Target: HNH/endonuclease VII fold putative polymorphic toxin from *Pseudomonas rhodesiae*, possibly one domain of the full protein: MSGYPARNGAFKRAKLIGNVPRQQHPSKSYKVKIKDQDQYTEGRVYVFELNERKIEIHEHSLGHKKGNLGPHFNTEISIKDKKIPLKNNTDNHSYFKR
Starting binder, an antibody Fv with heavy chain (HC) and light chain (LC), each numbered sequentially from its own first residue: VH: QVQLVQSGAEVKKPGESVKVSCKASGYNFINYSTHWVRQAPGQGLEWMGWIFALVGYTQYNEKFKGRVTITADKSTSTAYMELSSLRSEDTAVYYCARLNEDGSYWGQGTTVTVSS VL: DIQMTQSPSSLSASVGDRVTITCKASQNINNKLAWYQQKPGKAPKLLISSASTLQSGVPSRFSGSGSGTDFTLTISSLQPEDFATYFCQQDYSLEHTFGQGTKVEIK

Modelled complex:
Amino acid sequence: MSGYPARNGAFKRAKLIGNVPRQQHPSKSYKVKIKDQDQYTEGRVYVFELNERKIEIHEHSLGHKKGNLGPHFNTEISIKDKKIPLKNNTDNHSYFKR
Amino acid sequence: QVQLVQSGAEVKKPGESVKVSCKASGYNFINYSTHWVRQAPGQGLEWMGWIFALVGYTQYNEKFKGRVTITADKSTSTAYMELSSLRSEDTAVYYCARLNEDGSYWGQGTTVTVSS
Amino acid sequence: DIQMTQSPSSLSASVGDRVTITCKASQNINNKLAWYQQKPGKAPKLLISSASTLQSGVPSRFSGSGSGTDFTLTISSLQPEDFATYFCQQDYSLEHTFGQGTKVEIK
């Protein structure tokens, strides 16, 4: 039974969700503080500006105690600054083992 | 290189539906919105809606909401527009288009004639 | 939604004339305004994007100006091949509204 991939493999999936080319570098990236219940953990955001869409990949490298989530990336897609929903059965979480 | 090829002309009766296809080639279809625009004889351009095929997200002109359905098949790079409950005033040329700041690309148009 | 109003609805002009077509948006659309040319029996062709950016292959006699709500397309010296209908179009919102068009007749 296969487990979660390494971080690089999960990041590749996070990019595929947004159809970000494999060799595309973020236009910017920055650290963020993520509120998890009553504590903060460090996360990171990678931004891709591609044609009419913006893709944000949010890294939660320590996971999230709320919801009992392991380390993962979240992929968000926006058009004209409006977040657009993924299809119903698409999980925007790309989990990895550290 | 970028090319949009539409299905052929249709003749319909009032109350029927029409579904027009638009096959894209020469670019990565799911990275761009595909628009549908119609033009009645002697009239201006009327934007009907668009689809962003990557996630199937649609926007419609409120005038047509409830009668128009725009879909896409990612595996064939094809967008579809279906207009239901046709009326004589729906007689028009229907275009699919990719509309961007760096260029526009239009299908050849599909004539739909609605007559009793 | 955003309404786009063009004027005039039609005009007649001679070769060599300076032609001006205006487009008004019902609300501020910044510079998110495009101009299209359509000849009879043909699909529209993009001339100008972002209010003033001339597209590749479009003659320099075409120019666009304006921002906010008031926009202008100018043809500095009208040519016989410029007989067409011209449309403005906003892409500021998720709905992409066209103006009603301006028919230019060469006379």

Structures and binding outcomes alike are computed here; no affinity has been measured, so every label is a prediction.

## Trial 1: HC Tyr32His

Predicted affinity of the binder for the target following Tyr32His, with the starting design as the baseline, is maintained. HC residue 32 sits in CDR-H1, where Tyr32 lies against the target's Asn51. His32 keeps that contact and adds a hydrogen bond to the target's Glu52, which HC Asn100 also now reaches. Histidine is still an aromatic ring, though a smaller one, which may be why little changes overall. The extra hydrogen bonds bring no predicted gain, and the starting design remains the baseline.

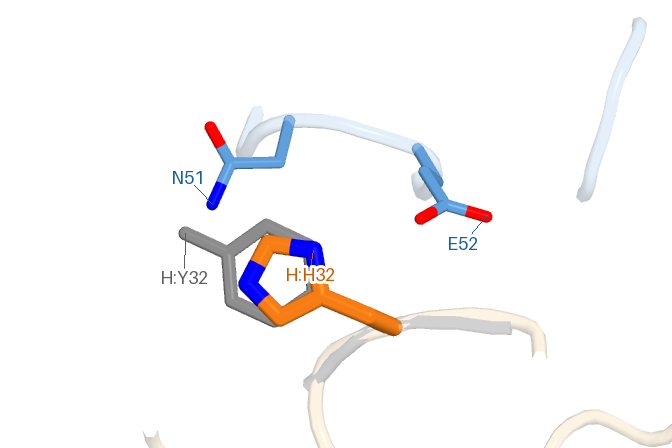
HC Tyr32His beside the target's Asn51 and Glu52, with the old side chain in gray, the new one in orange and the target's residues in blue. Dashes in these pictures mark polar contacts in a single prediction; the text counts only contacts that most of the models share.

## Trial 2: LC Leu94Trp

On this prediction, Leu94Trp would make binding stronger. LC residue 94 is in CDR-L3, where Leu94 rests against the target's Lys80 and Lys82. Trp94 keeps both neighbors, extends to Ile79 and Ile84, and its side chain hydrogen-bonds to the backbone of Ile79. Elsewhere, LC Asp91 gains a salt bridge with Lys80, the LC Ser93 backbone a hydrogen bond to Lys80, and HC Asn100 a hydrogen bond to Glu52. A plausible reason is size: the large aromatic side chain covers more of the target than leucine can. Leu94Trp is carried forward as the new baseline.

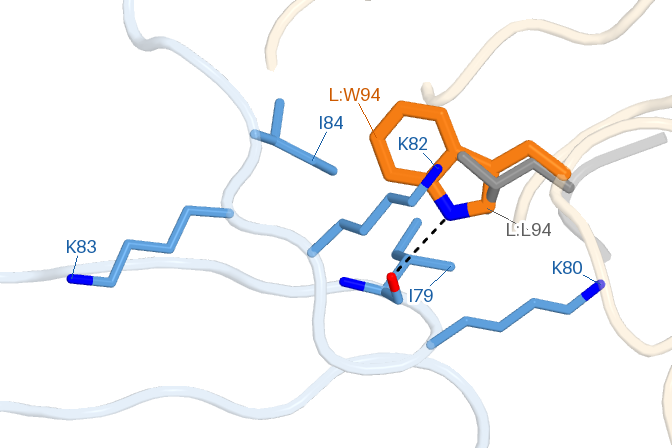
LC Leu94Trp with the target's Ile79, Lys80, Lys82, Lys83 and Ile84.

## Trial 3: LC His96Ser

With His96Ser, the binder may well bind the target less avidly, according to the model. LC His96, also in CDR-L3, hydrogen-bonds to the target's Lys80. Ser96 makes no lasting contact with the target. Serine is polar too, but much shorter, so it probably cannot span the same distance. Polarity alone seems not to be enough here; the side chain also has to reach. The baseline keeps His96.

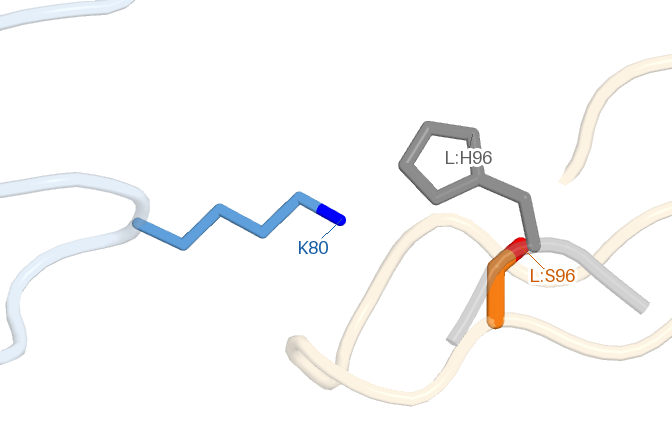
LC His96Ser with the target's Lys80.

## Trial 4: HC Val55Asn

Predicted binding with Val55Asn worsens, and by a large margin. HC Val55 sits in CDR-H2 and, in the baseline, lies against the target's Leu86. For the Asn55 variant the model finds no placement it can trust, so its contacts cannot be read. One likely factor is polarity: asparagine is a poor partner for a greasy leucine side chain. The baseline is unchanged.

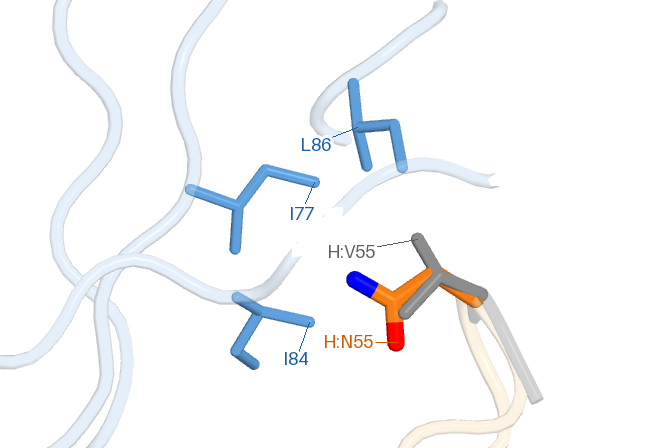
HC Val55Asn, laid onto the earlier design's pose, with the target's Ile77, Ile84 and Leu86.

## Trial 5: HC Tyr32Leu

As for Tyr32Leu, the binder ends up binding worse by prediction. In the current baseline, HC Tyr32 both touches the target's Asn51 and hydrogen-bonds to it. Leu32 loses both interactions and leans on Glu52 instead. The neighborhood shifts too: HC Asn31 gains contact with Asn19 but gives up its hydrogen bond to Arg53, and HC Asn100 loses its hydrogen bond to Glu52. Leucine has neither an aromatic ring nor a polar group, which probably makes it a weak match for the polar Asn51 and the charged Glu52. The baseline keeps Tyr32.

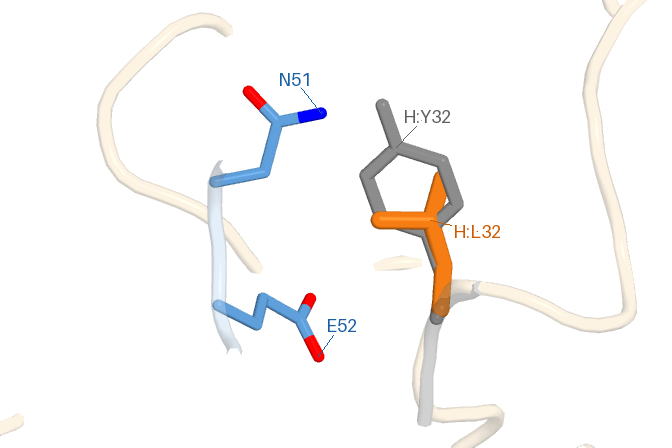
HC Tyr32Leu with the target's Asn51 and Glu52.

## Trial 6: LC Ser93Asn

Predicted affinity of the binder for the target following Ser93Asn, with the Leu94Trp design as the baseline, decreases. LC Ser93 contributes through its backbone, which hydrogen-bonds to the target's Lys80. With Asn93 that bond is gone, leaving only marginal contact with Lys80 and Lys82. The LC His96 bond to Lys80, the LC Trp94 contact with Ile84 and the HC Asn100 bond to Glu52 disappear as well, while HC Val55 gains contact with Ile84. The bulkier side chain may disturb how this loop sits against the target. The baseline stays as it was.

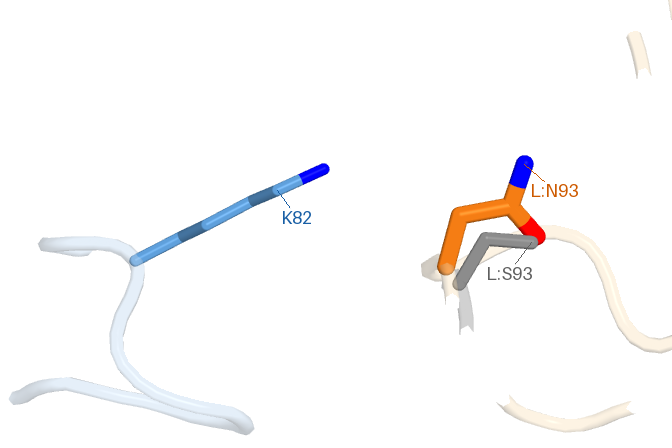
LC Ser93Asn with the target's Lys82.

## Trial 7: LC Ser93Tyr

On this prediction, Ser93Tyr would make binding much weaker. The position is the same one in CDR-L3, and the interaction at stake is again the backbone hydrogen bond from LC Ser93 to the target's Lys80. With Tyr93, the model offers no dependable arrangement of the complex, so no individual contact can be blamed. Tyrosine is far larger than serine, and crowding is a reasonable guess that also fits the loss seen with asparagine. Ser93 stays in the baseline.

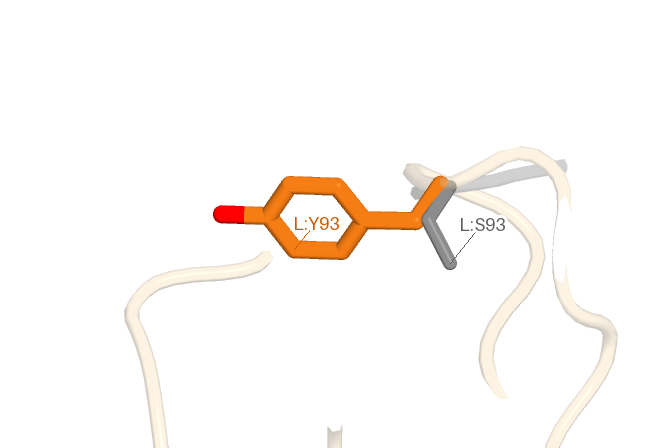
LC Ser93Tyr, laid onto the earlier design's pose, where no target residue is close enough to be drawn.

## Trial 8: HC Asn100Thr

With Asn100Thr, the binder may well bind the target less avidly, on the computed ranking. HC Asn100 is in CDR-H3 and hydrogen-bonds to the target's Glu52. Thr100 finds no stable partner on the target. Threonine can also form hydrogen bonds, but its polar group sits on a shorter side chain, which may leave it out of reach. Three LC interactions with Lys80 vanish too: the Asp91 salt bridge, the Ser93 backbone hydrogen bond and the His96 hydrogen bond. The contacts do not say why a change in HC is felt there. The baseline keeps Asn100.

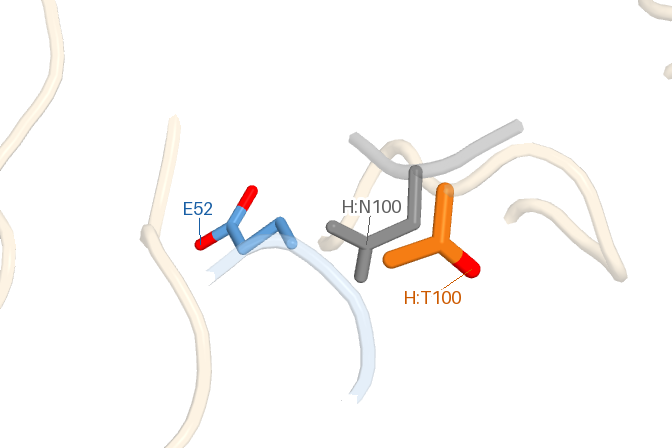
HC Asn100Thr with the target's Glu52.

## Trial 9: HC Ile30Ala

Predicted binding with Ile30Ala worsens. HC Ile30, in CDR-H1, has only a slight contact with the target's Asn19, and Ala30 has much the same. The visible losses are in LC, where the Asp91 salt bridge and the hydrogen bonds from the Ser93 backbone and from His96, all to Lys80, are missing. Nothing at position 30 itself accounts for the result. Alanine does remove hydrophobic bulk, but how that would affect the distant LC contacts remains unclear. Ile30 stays in the baseline.

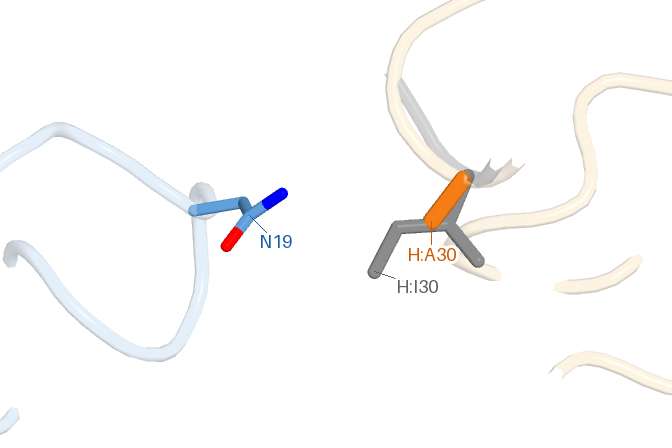
HC Ile30Ala with the target's Asn19.

## Trial 10: HC Phe52Leu

As for Phe52Leu, the binder ends up binding worse in the model. HC Phe52, in CDR-H2, is a broad contact point, lying against the target's Arg53, Ile77, Ile79 and Ile84. Leu52 keeps only Ile84, and the whole binder is placed differently on the target. Leucine is hydrophobic as well, so the likelier shortfall is the size of the aromatic ring, which lets phenylalanine touch several residues at once. Because the placement changes, the residue-by-residue comparison is only a rough guide. The baseline keeps Phe52.

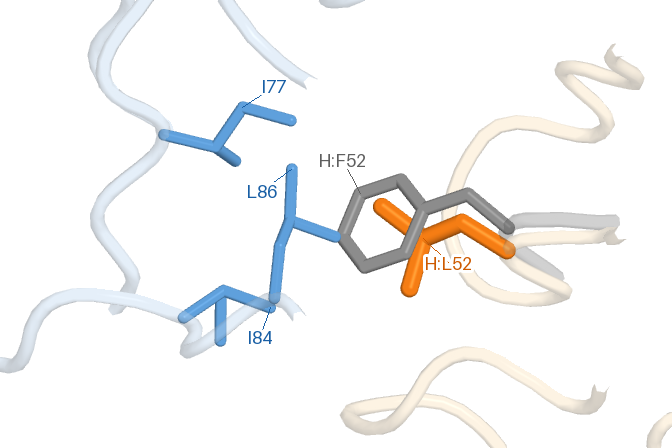
HC Phe52Leu, with the old binder laid onto the new pose, and the target's Ile77, Ile84 and Leu86.

## Trial 11: HC Tyr32Trp

Predicted affinity of the binder for the target following Tyr32Trp, with the Leu94Trp design as the baseline, increases. HC Tyr32 touches the target's Asn51 and hydrogen-bonds to it. Trp32 gives up the hydrogen bond but lies against both Asn51 and Glu52. The larger aromatic surface probably makes up for the lost bond. This fits the earlier trials here: the smaller aromatic histidine changes little, while the non-aromatic leucine is predicted to do worse. Tyr32Trp joins Leu94Trp in the new baseline.

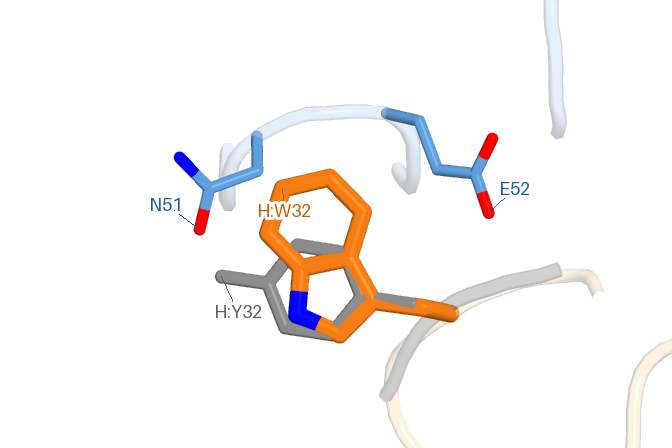
HC Tyr32Trp with the target's Asn51 and Glu52.

## Trial 12: HC Val55Met

On this prediction, Val55Met would make binding much weaker. HC Val55 still lies against the target's Leu86 in the new baseline. With Met55, the model again fails to settle on a believable placement. Methionine is hydrophobic, so polarity cannot be the whole story at this position. Its longer side chain may simply not fit where the compact valine does. The baseline keeps Val55.

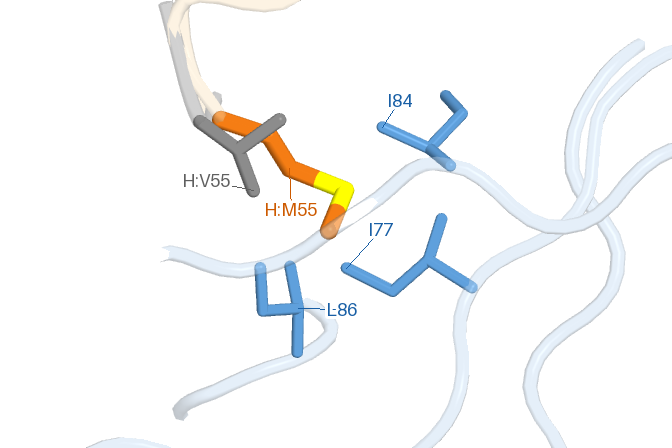
HC Val55Met, laid onto the earlier design's pose, with the target's Ile77, Ile84 and Leu86.

## Trial 13: LC Tyr92Trp

With Tyr92Trp, the binder may well bind the target far less avidly, or so the model suggests. LC Tyr92 sits in CDR-L3 at the edge of the interface, with only a faint contact to the target's Lys80. Trp92 is equally peripheral, grazing Lys80 and Lys82. The contacts do not explain so large a drop. The baseline keeps Tyr92.

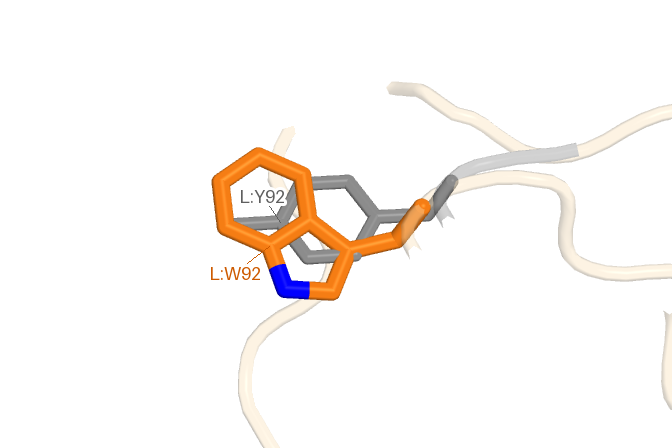
LC Tyr92Trp, where no target residue is close enough to be drawn.

## Trial 14: HC Ser33Leu

Predicted binding with Ser33Leu holds. HC Ser33, in CDR-H1, hydrogen-bonds to the target's Glu52 twice over, through its backbone and through its side chain. Leu33 keeps the backbone bond and replaces the side-chain bond with simple contact against Glu52. The retained backbone bond may be what keeps the two variants level. With no predicted gain, the baseline still carries Ser33.

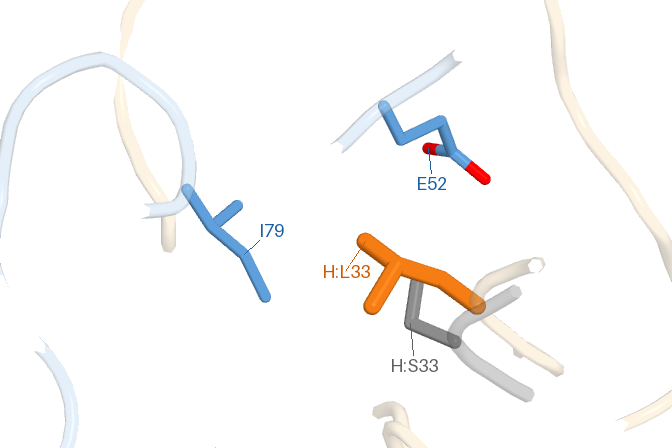
HC Ser33Leu with the target's Glu52 and Ile79.

## Trial 15: HC Val55Leu

As for Val55Leu, the binder ends up binding much worse by prediction. The baseline contact is once more HC Val55 against the target's Leu86, and with Leu55 the model once more gives no trustworthy placement. Leucine is hydrophobic and only slightly larger than valine, so the position looks sensitive to side-chain size or shape as well as to polarity. Without a reliable structure, that remains a guess. Val55 stays.

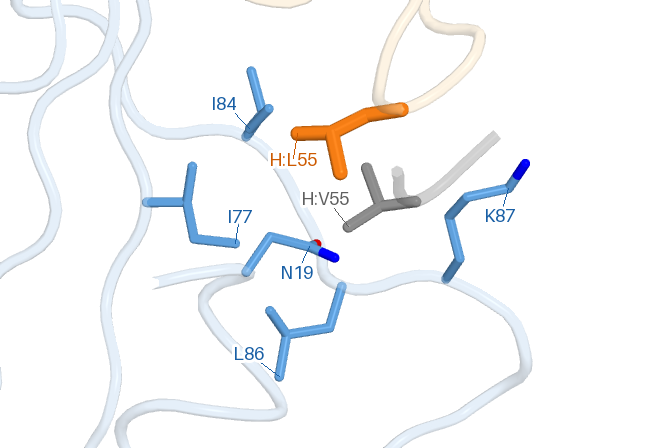
HC Val55Leu with the target's Asn19, Ile77, Ile84, Leu86 and Lys87.

## Trial 16: HC Asp102Tyr

Predicted affinity of the binder for the target following Asp102Tyr, with the Leu94Trp + Tyr32Trp design as the baseline, increases. HC Asp102, in CDR-H3, has no lasting contact with the target. Tyr102 lies against the target's Asn51 and Glu52, and its side chain hydrogen-bonds to the backbone of Asn51. Tyrosine's greater size, with a polar group on its ring, probably lets an idle position take part in the interface. Asp102Tyr enters the baseline.

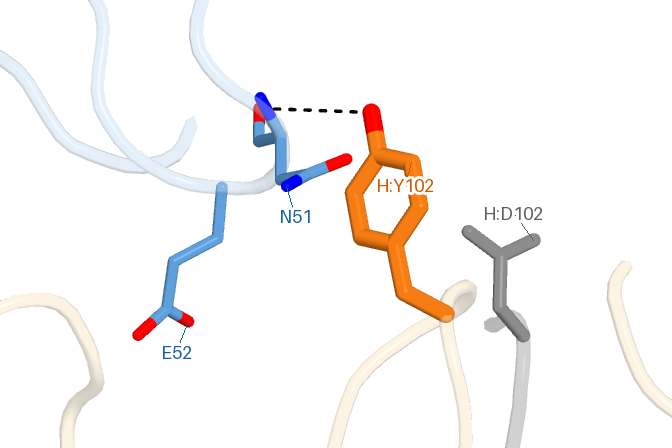
HC Asp102Tyr with the target's Asn51 and Glu52.

## Trial 17: HC Tyr57Met

On this prediction, Tyr57Met would make binding much weaker. HC Tyr57, in CDR-H2, lies against the target's Ile84 and Pro85, and Met57 touches the same two residues. Other contacts shift: HC Asn100 loses its hydrogen bond to Glu52, HC Tyr102 its contact with Glu52, and the LC Asp91 backbone its hydrogen bond to Lys80. In return, HC Val55 meets Ile84 and the LC Tyr92 backbone bonds to Lys82. Losing the flat aromatic ring may matter, but the local contacts alone do not show it. The baseline keeps Tyr57.

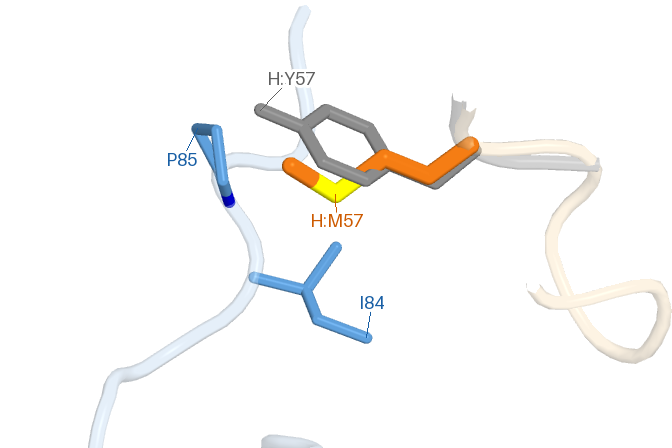
HC Tyr57Met with the target's Ile84 and Pro85.

## The final design

The best design overall is the last baseline, carrying LC Leu94Trp + HC Tyr32Trp + HC Asp102Tyr. It is predicted to bind far better than the starting design, and its modelled interface is a confident one.

Final binder: VH: QVQLVQSGAEVKKPGESVKVSCKASGYNFINWSTHWVRQAPGQGLEWMGWIFALVGYTQYNEKFKGRVTITADKSTSTAYMELSSLRSEDTAVYYCARLNEYGSYWGQGTTVTVSS VL: DIQMTQSPSSLSASVGDRVTITCKASQNINNKLAWYQQKPGKAPKLLISSASTLQSGVPSRFSGSGSGTDFTLTISSLQPEDFATYFCQQDYSWEHTFGQGTKVEIK

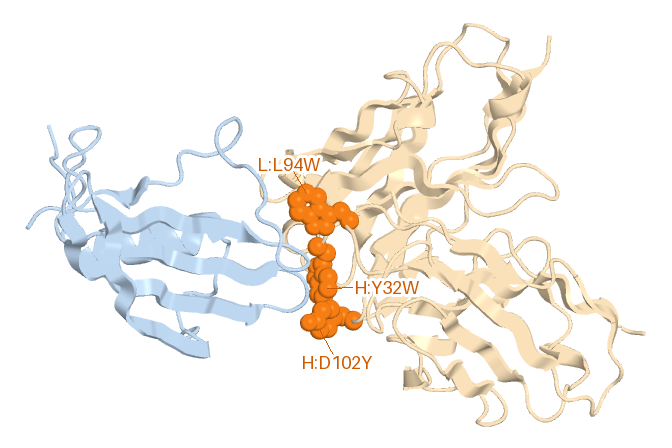
The whole final complex, with the target in pale blue, the binder in pale orange and the side chains that differ from the start as orange spheres.

## What this target wants from a binder

The predictions favor large aromatic side chains at a few places. HC 32 and HC 102 work against the target's Asn51 and Glu52: tryptophan is the best of the four residues seen at 32, and tyrosine outdoes aspartate at 102. LC 94 favors tryptophan, which spans the target's lysines and nearby isoleucines. HC Phe52 and HC Tyr57 are also best left aromatic, though leucine and methionine are the only replacements tried there.

Polar side chains matter where they reach a charged partner. HC Asn100 meets Glu52 and LC His96 meets Lys80, and a shorter polar replacement is predicted to be worse at each. LC Asp91 suits Lys80 by charge, but it was never varied.

Some positions call for restraint. HC 55 favors valine, since asparagine, methionine and leucine are all predicted to be much worse, for reasons the models leave unresolved. LC 93 favors a small serine, with its backbone free to bond to Lys80. HC Ile30 and LC Tyr92 touch the target only lightly, yet the one replacement tried at each is predicted to cost binding, so light contact is no license to change a residue. HC 33 is more forgiving, as serine and leucine come out level.

For a next design, the predictions favor keeping the aromatic contacts and the polar reach to Glu52 and Lys80, and avoiding added bulk at LC 93 or any of the tried changes at HC 55.